Q: What chemical problem does this site on Prp, the ribosomal processing cysteine protease from Bacillota, pose for a binder?

A: The surface is mostly helical and rich in aliphatic side chains, interspersed with hydroxyl groups and a few charges. A binder has to cover the greasy parts without burying polar groups that lack partners.

Q: The target sequence is: MTKITILRNSNDSIVEYEIKGHTDYDVFGKDILCASISILSQTALISLNEVCGIKRSNISYSIDDKKGYLKVSLPHGLPKAQREKADVVLETMLVGLRGLADIYPDYITLKYGEV

The starting design, a 94-residue minibinder, is: GKKEKIIKAKESITKKFTKKAKDTKNEELKEMYAAFLAGMLPVFAYLLANNDDDDDDFDVDEFIEKGEEMMKNAKNSKEFVSDFRDYALEIIKK

Predicted starting complex, target first:
Amino acid sequence: MTKITILRNSNDSIVEYEIKGHTDYDVFGKDILCASISILSQTALISLNEVCGIKRSNISYSIDDKKGYLKVSLPHGLPKAQREKADVVLETMLVGLRGLADIYPDYITLKYGEV
Amino acid sequence: GKKEKIIKAKESITKKFTKKAKDTKNEELKEMYAAFLAGMLPVFAYLLANNDDDDDDFDVDEFIEKGEEMMKNAKNSKEFVSDFRDYALEIIKK
């Protein structure tokens, strides 16, 4: 089972997401559900830099593919333009992750928190 | 405007394919519907977040139709997942 945690700040913006564990839907390397989660979560990370303009050095992330782990944290005090673009990227990622959890509730859990 | 059309497509297509995936008893189709959602949403995020150089040539309806055609023509879900991911990444990375 994959556990997904979404943290929001006091302005209700996503500031951190964590993907923890494999779905165990299929064998490692053939798991299309893990692949779908990875597409959503890793393109979001890439887009924070390439689309939103947030410097890579300012994005805190940890990745361990063998454990099915990804954690991404945004810096405080982003310029308004970057914050607005990041909200689009991260909320769209969440739409996808929520959709997958709705389709495969036995393999994906979403949890929400605040910083 | 163009972004309004993309926002509406994101909402309607997400709802449509989530429902299709939940309703079907065909495991291959369920996997393809889930993969379609996972691949198309990064493209929509890219288009909605990117304000640089409006590209009037991108057609949301053609993108969706291409994805649906790829789904129909794929031999199995794994082929569709791979091919649609590559197609979506080409649009983002250019």
């Amino acid at each position: 089972m994959t556990k997904i945690t979404i943290l929001r700040n006091s302005n209700d913006s996503i500031v951190e997401y964590e993907i923890k564990g494999h779905t165990d839907y299929d064998v490692f390397g053939k798991d299309i559900l893990c692949a779908s989660i990875s597409i959503l979560s890793q393109t979001a990370l890439i887009s924070l830099n390439e689309v939103c303009g947030i410097k890579r050095s300012n994005i805190s992330y940890s990745i361990d593919d063998k454990k099915g782990y990804l954690k991404v944290s945004l810096p405080h005090g982003l310029p308004k333009a970057q914050r607005e673009k990041a909200d689009v990227v991260l909320e769209t990622m969440l739409v996808g992750l929520r959709g997958l959890a709705d389709i495969y509730p036995d393999y994906i859990t979403l949890k929400y928190g605040e910083v | 405007g163009k972004k309004e059309k993309i926002i509406k497509a994101k909402e309607s297509i997400t709802k449509k394919f989530t429902k299709k995936a939940k309703d079907t008893k065909n495991e291959e189709l369920k996997e393809m519907y889930a993969a379609f959602l996972a691949g198309m949403l990064p493209v929509f995020a890219y288009l909605l977040a990117n304000n640089d150089d409006d590209d009037d040539d991108f057609d949301v309806d053609e993108f969706i139709e291409k994805g649906e055609e790829m789904m129909k023509n794929a031999k199995n879900s794994k082929e569709f997942v791979s091919d649609f991911r590559d197609y979506a990444l080409e649009i983002i990375k250019k």

How are mutations judged?

A: Each round compares a variant with the incumbent, the best design so far. All structures and binding outcomes here are predictions, with no measurements behind them.

Q: What does E31P do in the binder's second helix?

A: It is predicted to bind far worse. E31 hydrogen bonds to target Y25 and rests against Y25 and I32; the variant has no reliable placement. Proline cannot make that bond and probably distorts the helix too.

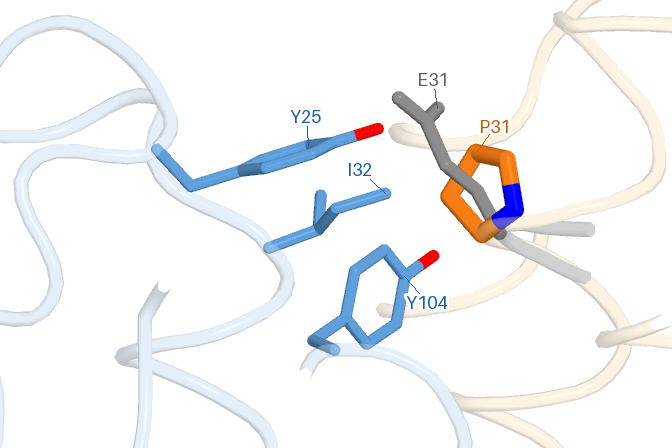
E31P beside target Y25, I32 and Y104, with the old side chain gray, the new one orange and target residues blue. Here and below, any dashes link polar atoms that lie close in one sampled model; the description keeps to bonds found in a majority of the models.

Q: And K10R, in the first helix?

A: That is predicted to bind better and becomes the incumbent. Lysine only grazes target T92, whereas arginine lies against it and forms a hydrogen bond, plausibly thanks to its longer reach. Binder L48 also gains contact with target V88.

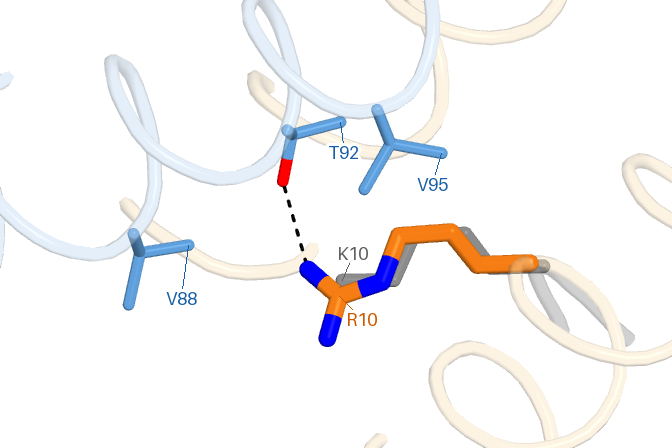
K10R with target V88, T92 and V95.

Q: How does A45N fare in the second helix?

A: The modelled interaction gets much weaker. Alanine sits against target T92, and asparagine reaches V89 as well. The likely cost is pushing a larger, polar amide into a tight spot without a hydrogen bond to compensate.

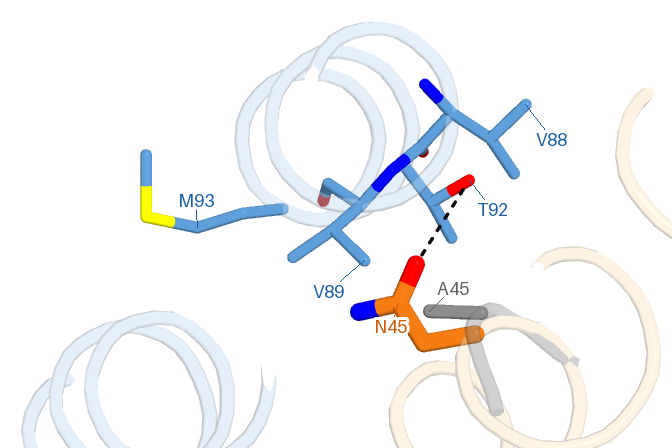
A45N with target V88, V89, T92 and M93.

Q: What about I7K+D53E, in the first helix and a loop?

A: The pair is superior by the score and is carried forward with K10R. Neither position touches the target consistently, before or after, so the contacts do not explain the gain, and neither mutation can be credited alone.

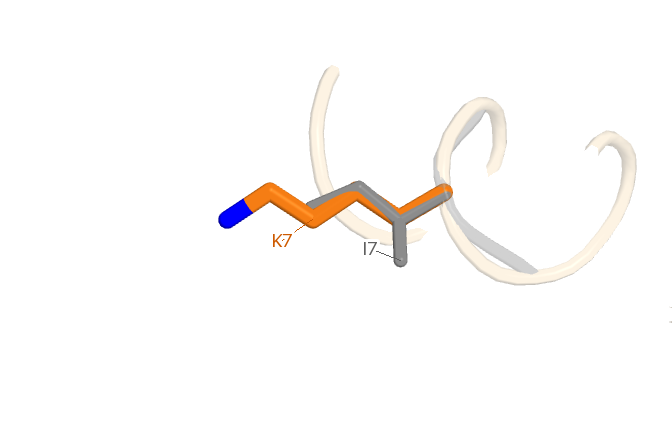
I7K, with no target residue near enough to draw.

Q: What comes of E31M+L48I, both in the second helix?

A: They are computed to be strongly unfavorable. Methionine still touches target Y25 and I32 and adds L33 and Y104, but loses the hydrogen bond to Y25. Binder I48 stays on target V88, and binder K78 picks up target I32. The lost bond may outweigh the added packing, though isoleucine could also suit the helix less well.

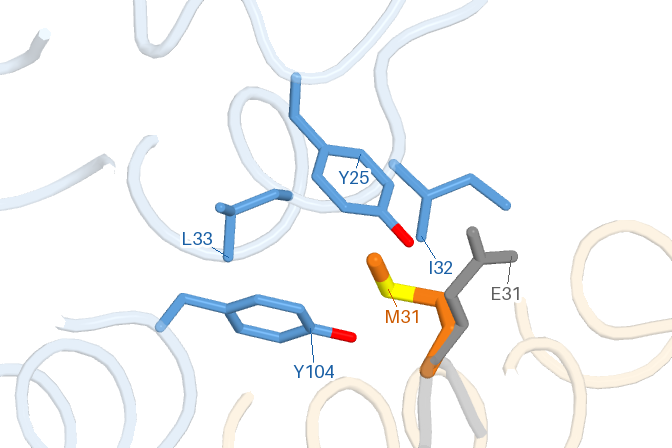
E31M with target Y25, I32, L33 and Y104.

Q: And K30S, in the same binder helix?

A: It is far inferior by the score. Binder K30 lies against target I103 and Y104, and with serine no dependable complex emerges. Lysine's long hydrocarbon stem probably supplies packing that a short polar group cannot.

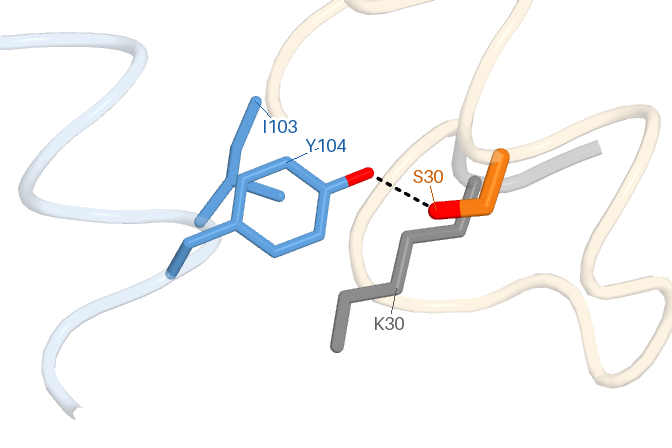
Binder K30S with target I103 and Y104.

Q: What happens nearby with E27D+E31H?

A: The modelled interaction gets weaker. Both glutamates hydrogen bond to target Y25, and both bonds disappear. The shorter aspartate has no lasting contact, while histidine touches target G29, I32 and Y104 and hydrogen bonds to Y104. Binder A34 also gains target Y104, and binder K78 leaves target K30. The new contacts apparently do not replace the hold on Y25.

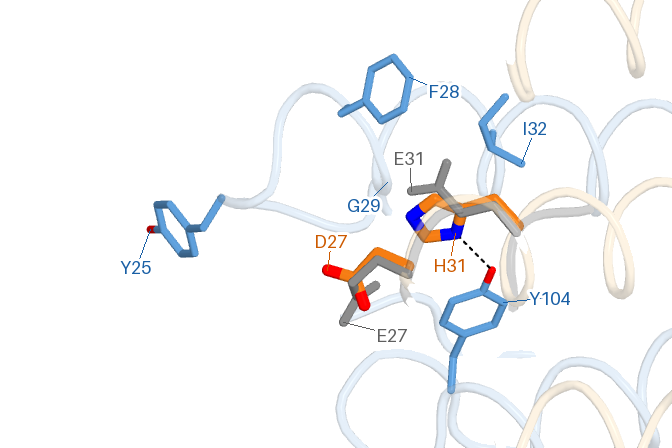
E27D+E31H with target Y25, F28, G29, I32 and Y104.

Q: How does L41I do, midway along the second helix?

A: It is predicted to bind worse. Leucine meets target T92 and V95. Isoleucine adds target L40 and G96, but binder L48 loses target V88. Branching closer to the backbone may shift how the helix sits.

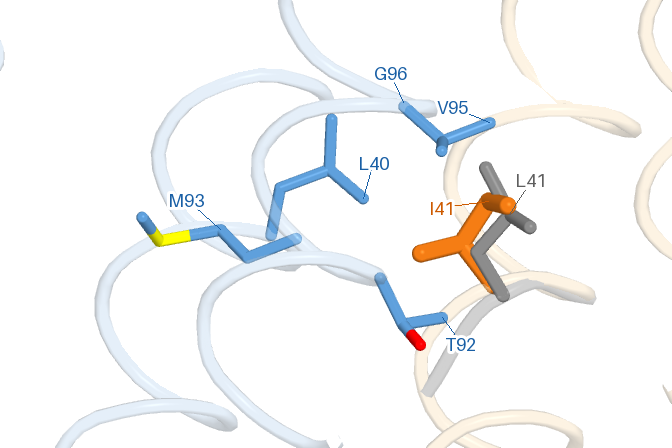
L41I with target L40, T92, M93, V95 and G96.

Q: What about K30L+L41R, along that binder helix?

A: The combination is computed to be highly unfavorable. The incumbent uses these positions to cover target I103 and Y104, and T92 and V95, respectively; the variant cannot be placed with confidence. Burying arginine's charge is a plausible cause, but this round does not separate the mutations.

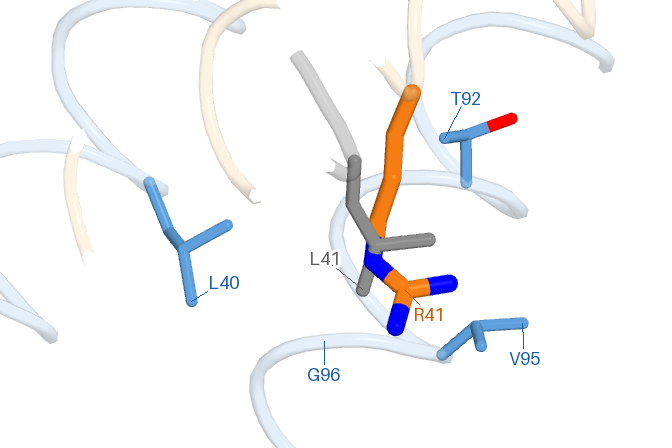
L41R with target L40, T92, V95 and G96.

Q: And E31V+P42K, also in the second helix?

A: Predicted binding is far worse, and the bound arrangement is uncertain. Valine cannot reproduce glutamate's hydrogen bond to target Y25, and lysine brings a charge where proline nestles against target L40 and T43. Either could be responsible.

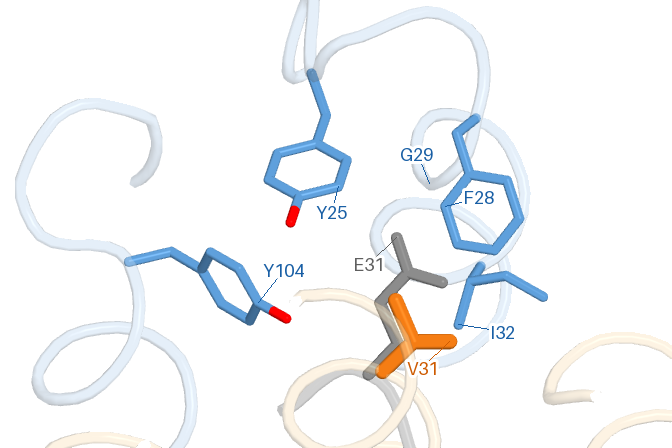
E31V with target Y25, F28, G29, I32 and Y104.

Q: What does L48V do, toward that helix's end?

A: It is inferior by the score. Both side chains touch target V88, so the contacts alone give no explanation. Valine's shorter reach or lower helix propensity may matter.

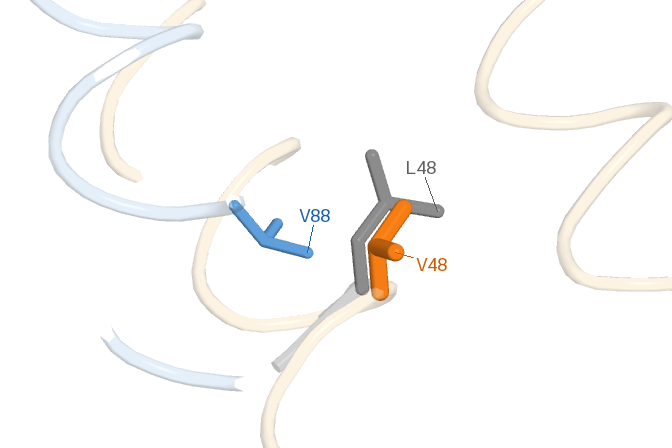
L48V with target V88.

Q: How about K22M+A38G, across the first and second helices?

A: The modelled interaction gets far weaker, with no trustworthy arrangement of the complex. Binder K22 normally leans on target D102 and I103, and A38 on target S36 and L40. Methionine removes a positive charge beside an aspartate, while glycine removes a packing methyl and may loosen the helix. Their shares of the loss are unknown.

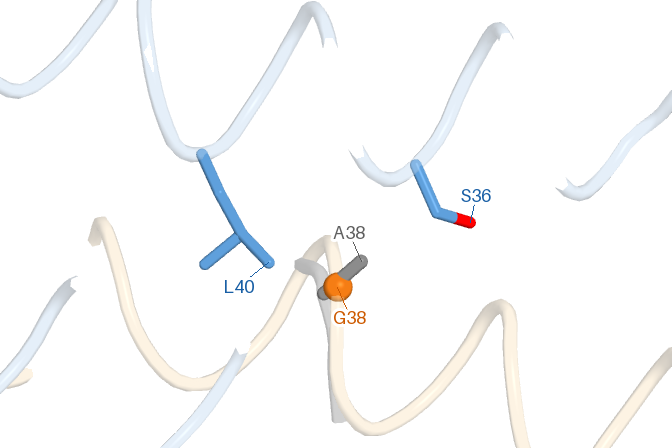
A38G with target S36 and L40.

Q: What follows from P42I+A45G in the second helix?

A: This variant is predicted to bind much worse and has no convincing placement. A bulkier, branched residue replaces proline against target L40 and T43, and the methyl facing target T92 is gone. Together they may spoil the helix's close fit.

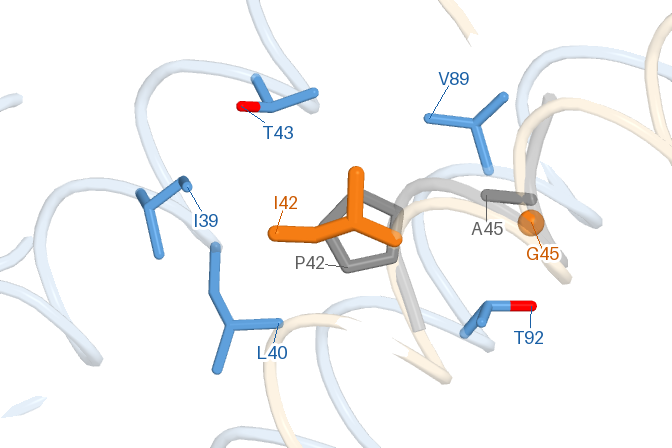
P42I+A45G with target I39, L40, T43, V89 and T92.

Q: And A45G+R85F, in the second and fourth helices?

A: The modelled interaction gets stronger, and both mutations join the incumbent. Arginine touches only target I39, whereas phenylalanine covers A35, S36 and I39. Glycine merely brushes target V88, V89 and T92. Binder P42 and L89 gain target I39, and binder I92 gains target T43, although binder T18 loses target I103. The ring may seat the fourth helix more closely, with glycine perhaps making room, but neither is tested alone.

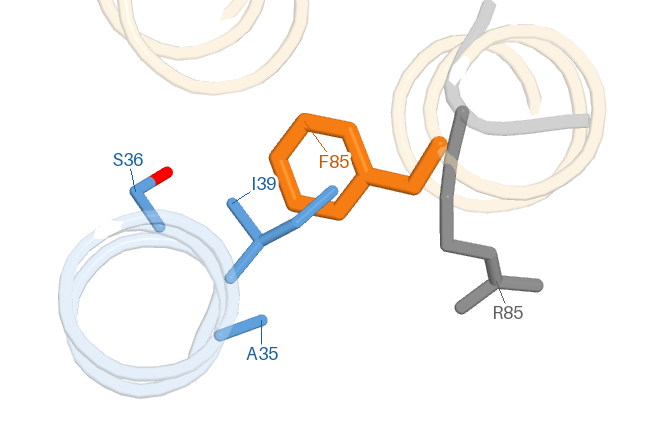
Binder R85F with target A35, S36 and I39.

Q: How does P42L compare with this incumbent?

A: It is computed to be unfavorable. Leucine retains target I39 and T43 but loses L40. Binder L37 gains target G99, while binder A49 and I92 lose target K85 and T43, respectively. Although leucine usually suits helices better, proline's compact shape seems to fit this part of the second helix.

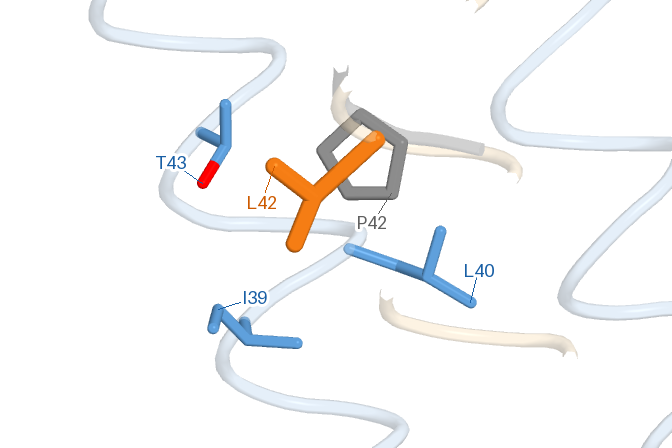
P42L with target I39, L40 and T43.

Q: What about L41R by itself?

A: It is far inferior by the score. Arginine keeps target T92 and V95 and adds L40 and G96. However, binder R10 loses both its hydrogen bond and its packing with target T92, and binder T14 comes off target V95. A long, charged group in this largely nonpolar patch probably displaces its neighbors.

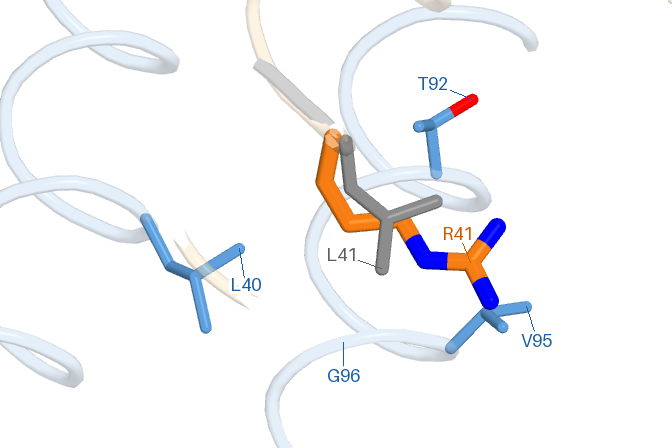
L41R with target L40, T92, V95 and G96.

Q: And K22F+K78L, in the first and fourth helices?

A: The pair is predicted to bind far worse, leaving the binder's position unresolved. In the incumbent, K22 forms a salt bridge with target D102 and touches I103, while K78 forms one with target D26 and touches target K30. Neither replacement can pair with an aspartate, which may explain the loss.

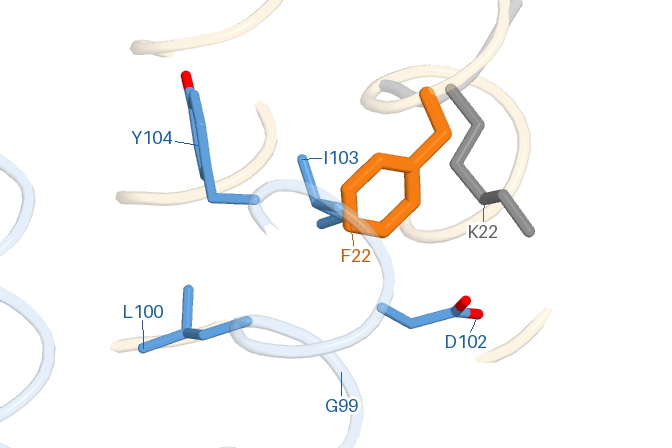
K22F laid onto the earlier design's pose, with target G99, L100, D102, I103 and Y104.

Q: What does A49F do, late in the second helix?

A: The modelled interaction gets much weaker. Alanine contacts target K85 and V88, and the ring adds V51 and V89. Binder L37 and L41 gain target G99 and L40, but binder R10 loses packing with target T92, and P42 with target I39. The extra bulk seems to shift the wider interface.

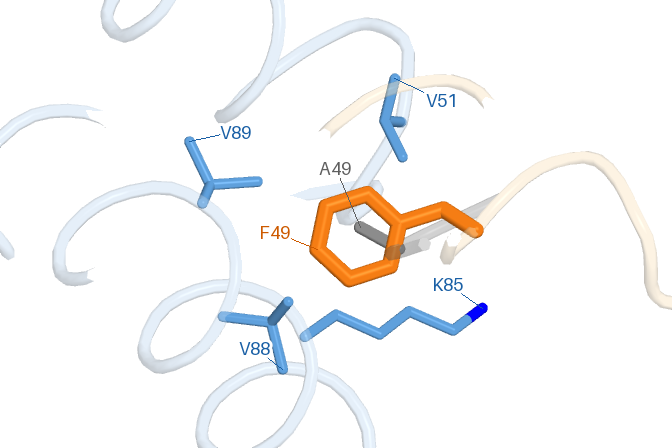
A49F with target V51, K85, V88 and V89.

Q: Which design is best overall?

A: The one carrying I7K+K10R+A45G+D53E+R85F. It is predicted to bind far better than the start, with a confidently modelled interface.

Its sequence is: GKKEKIKKARESITKKFTKKAKDTKNEELKEMYAAFLAGMLPVFGYLLANNDEDDDDFDVDEFIEKGEEMMKNAKNSKEFVSDFFDYALEIIKK

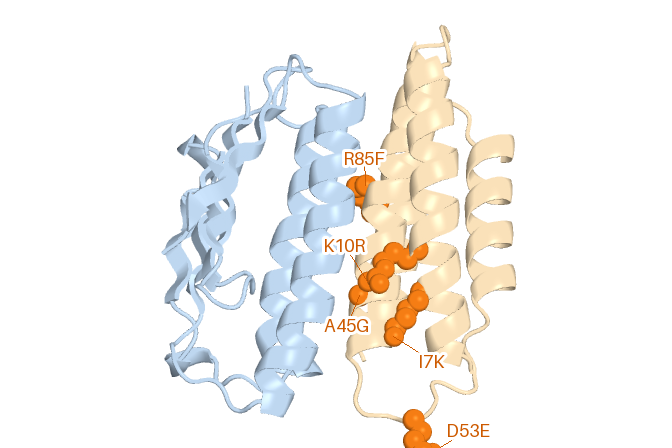
The final complex, with the target pale blue, the binder pale orange and side chains that differ from the start as orange spheres.

Q: So what does this target want from a binder?

A: The predictions favor a closely fitting, nonpolar face on the second helix. Compact A38 and P42 cover target S36, I39, L40 and T43, L41 meets target T92 and V95, and Y46 meets target V51. L48 and a small A49 sit by target V88, and binder position 45 does best when small. On the fourth helix, aromatic F85, favored together with G45, joins V81, L89 and I92 in covering the target helix from I32 to T43.

Around that core, they favor long polar side chains: R10 hydrogen bonding to target T92, E27 and E31 to target Y25, and K22 and K78 pairing with target D102 and D26. Binder K30 lies along target I103 and Y104. Support for binder positions 22, 27, 38 and 78 comes only from paired mutations.

The predictions argue against charge or branching near the backbone at binder position 41, bulk at 42, 45 or 49, shortening 30 or 48, and giving up the bonds to target Y25. Touching more target residues is no guarantee of a better design when it disturbs the fit already there.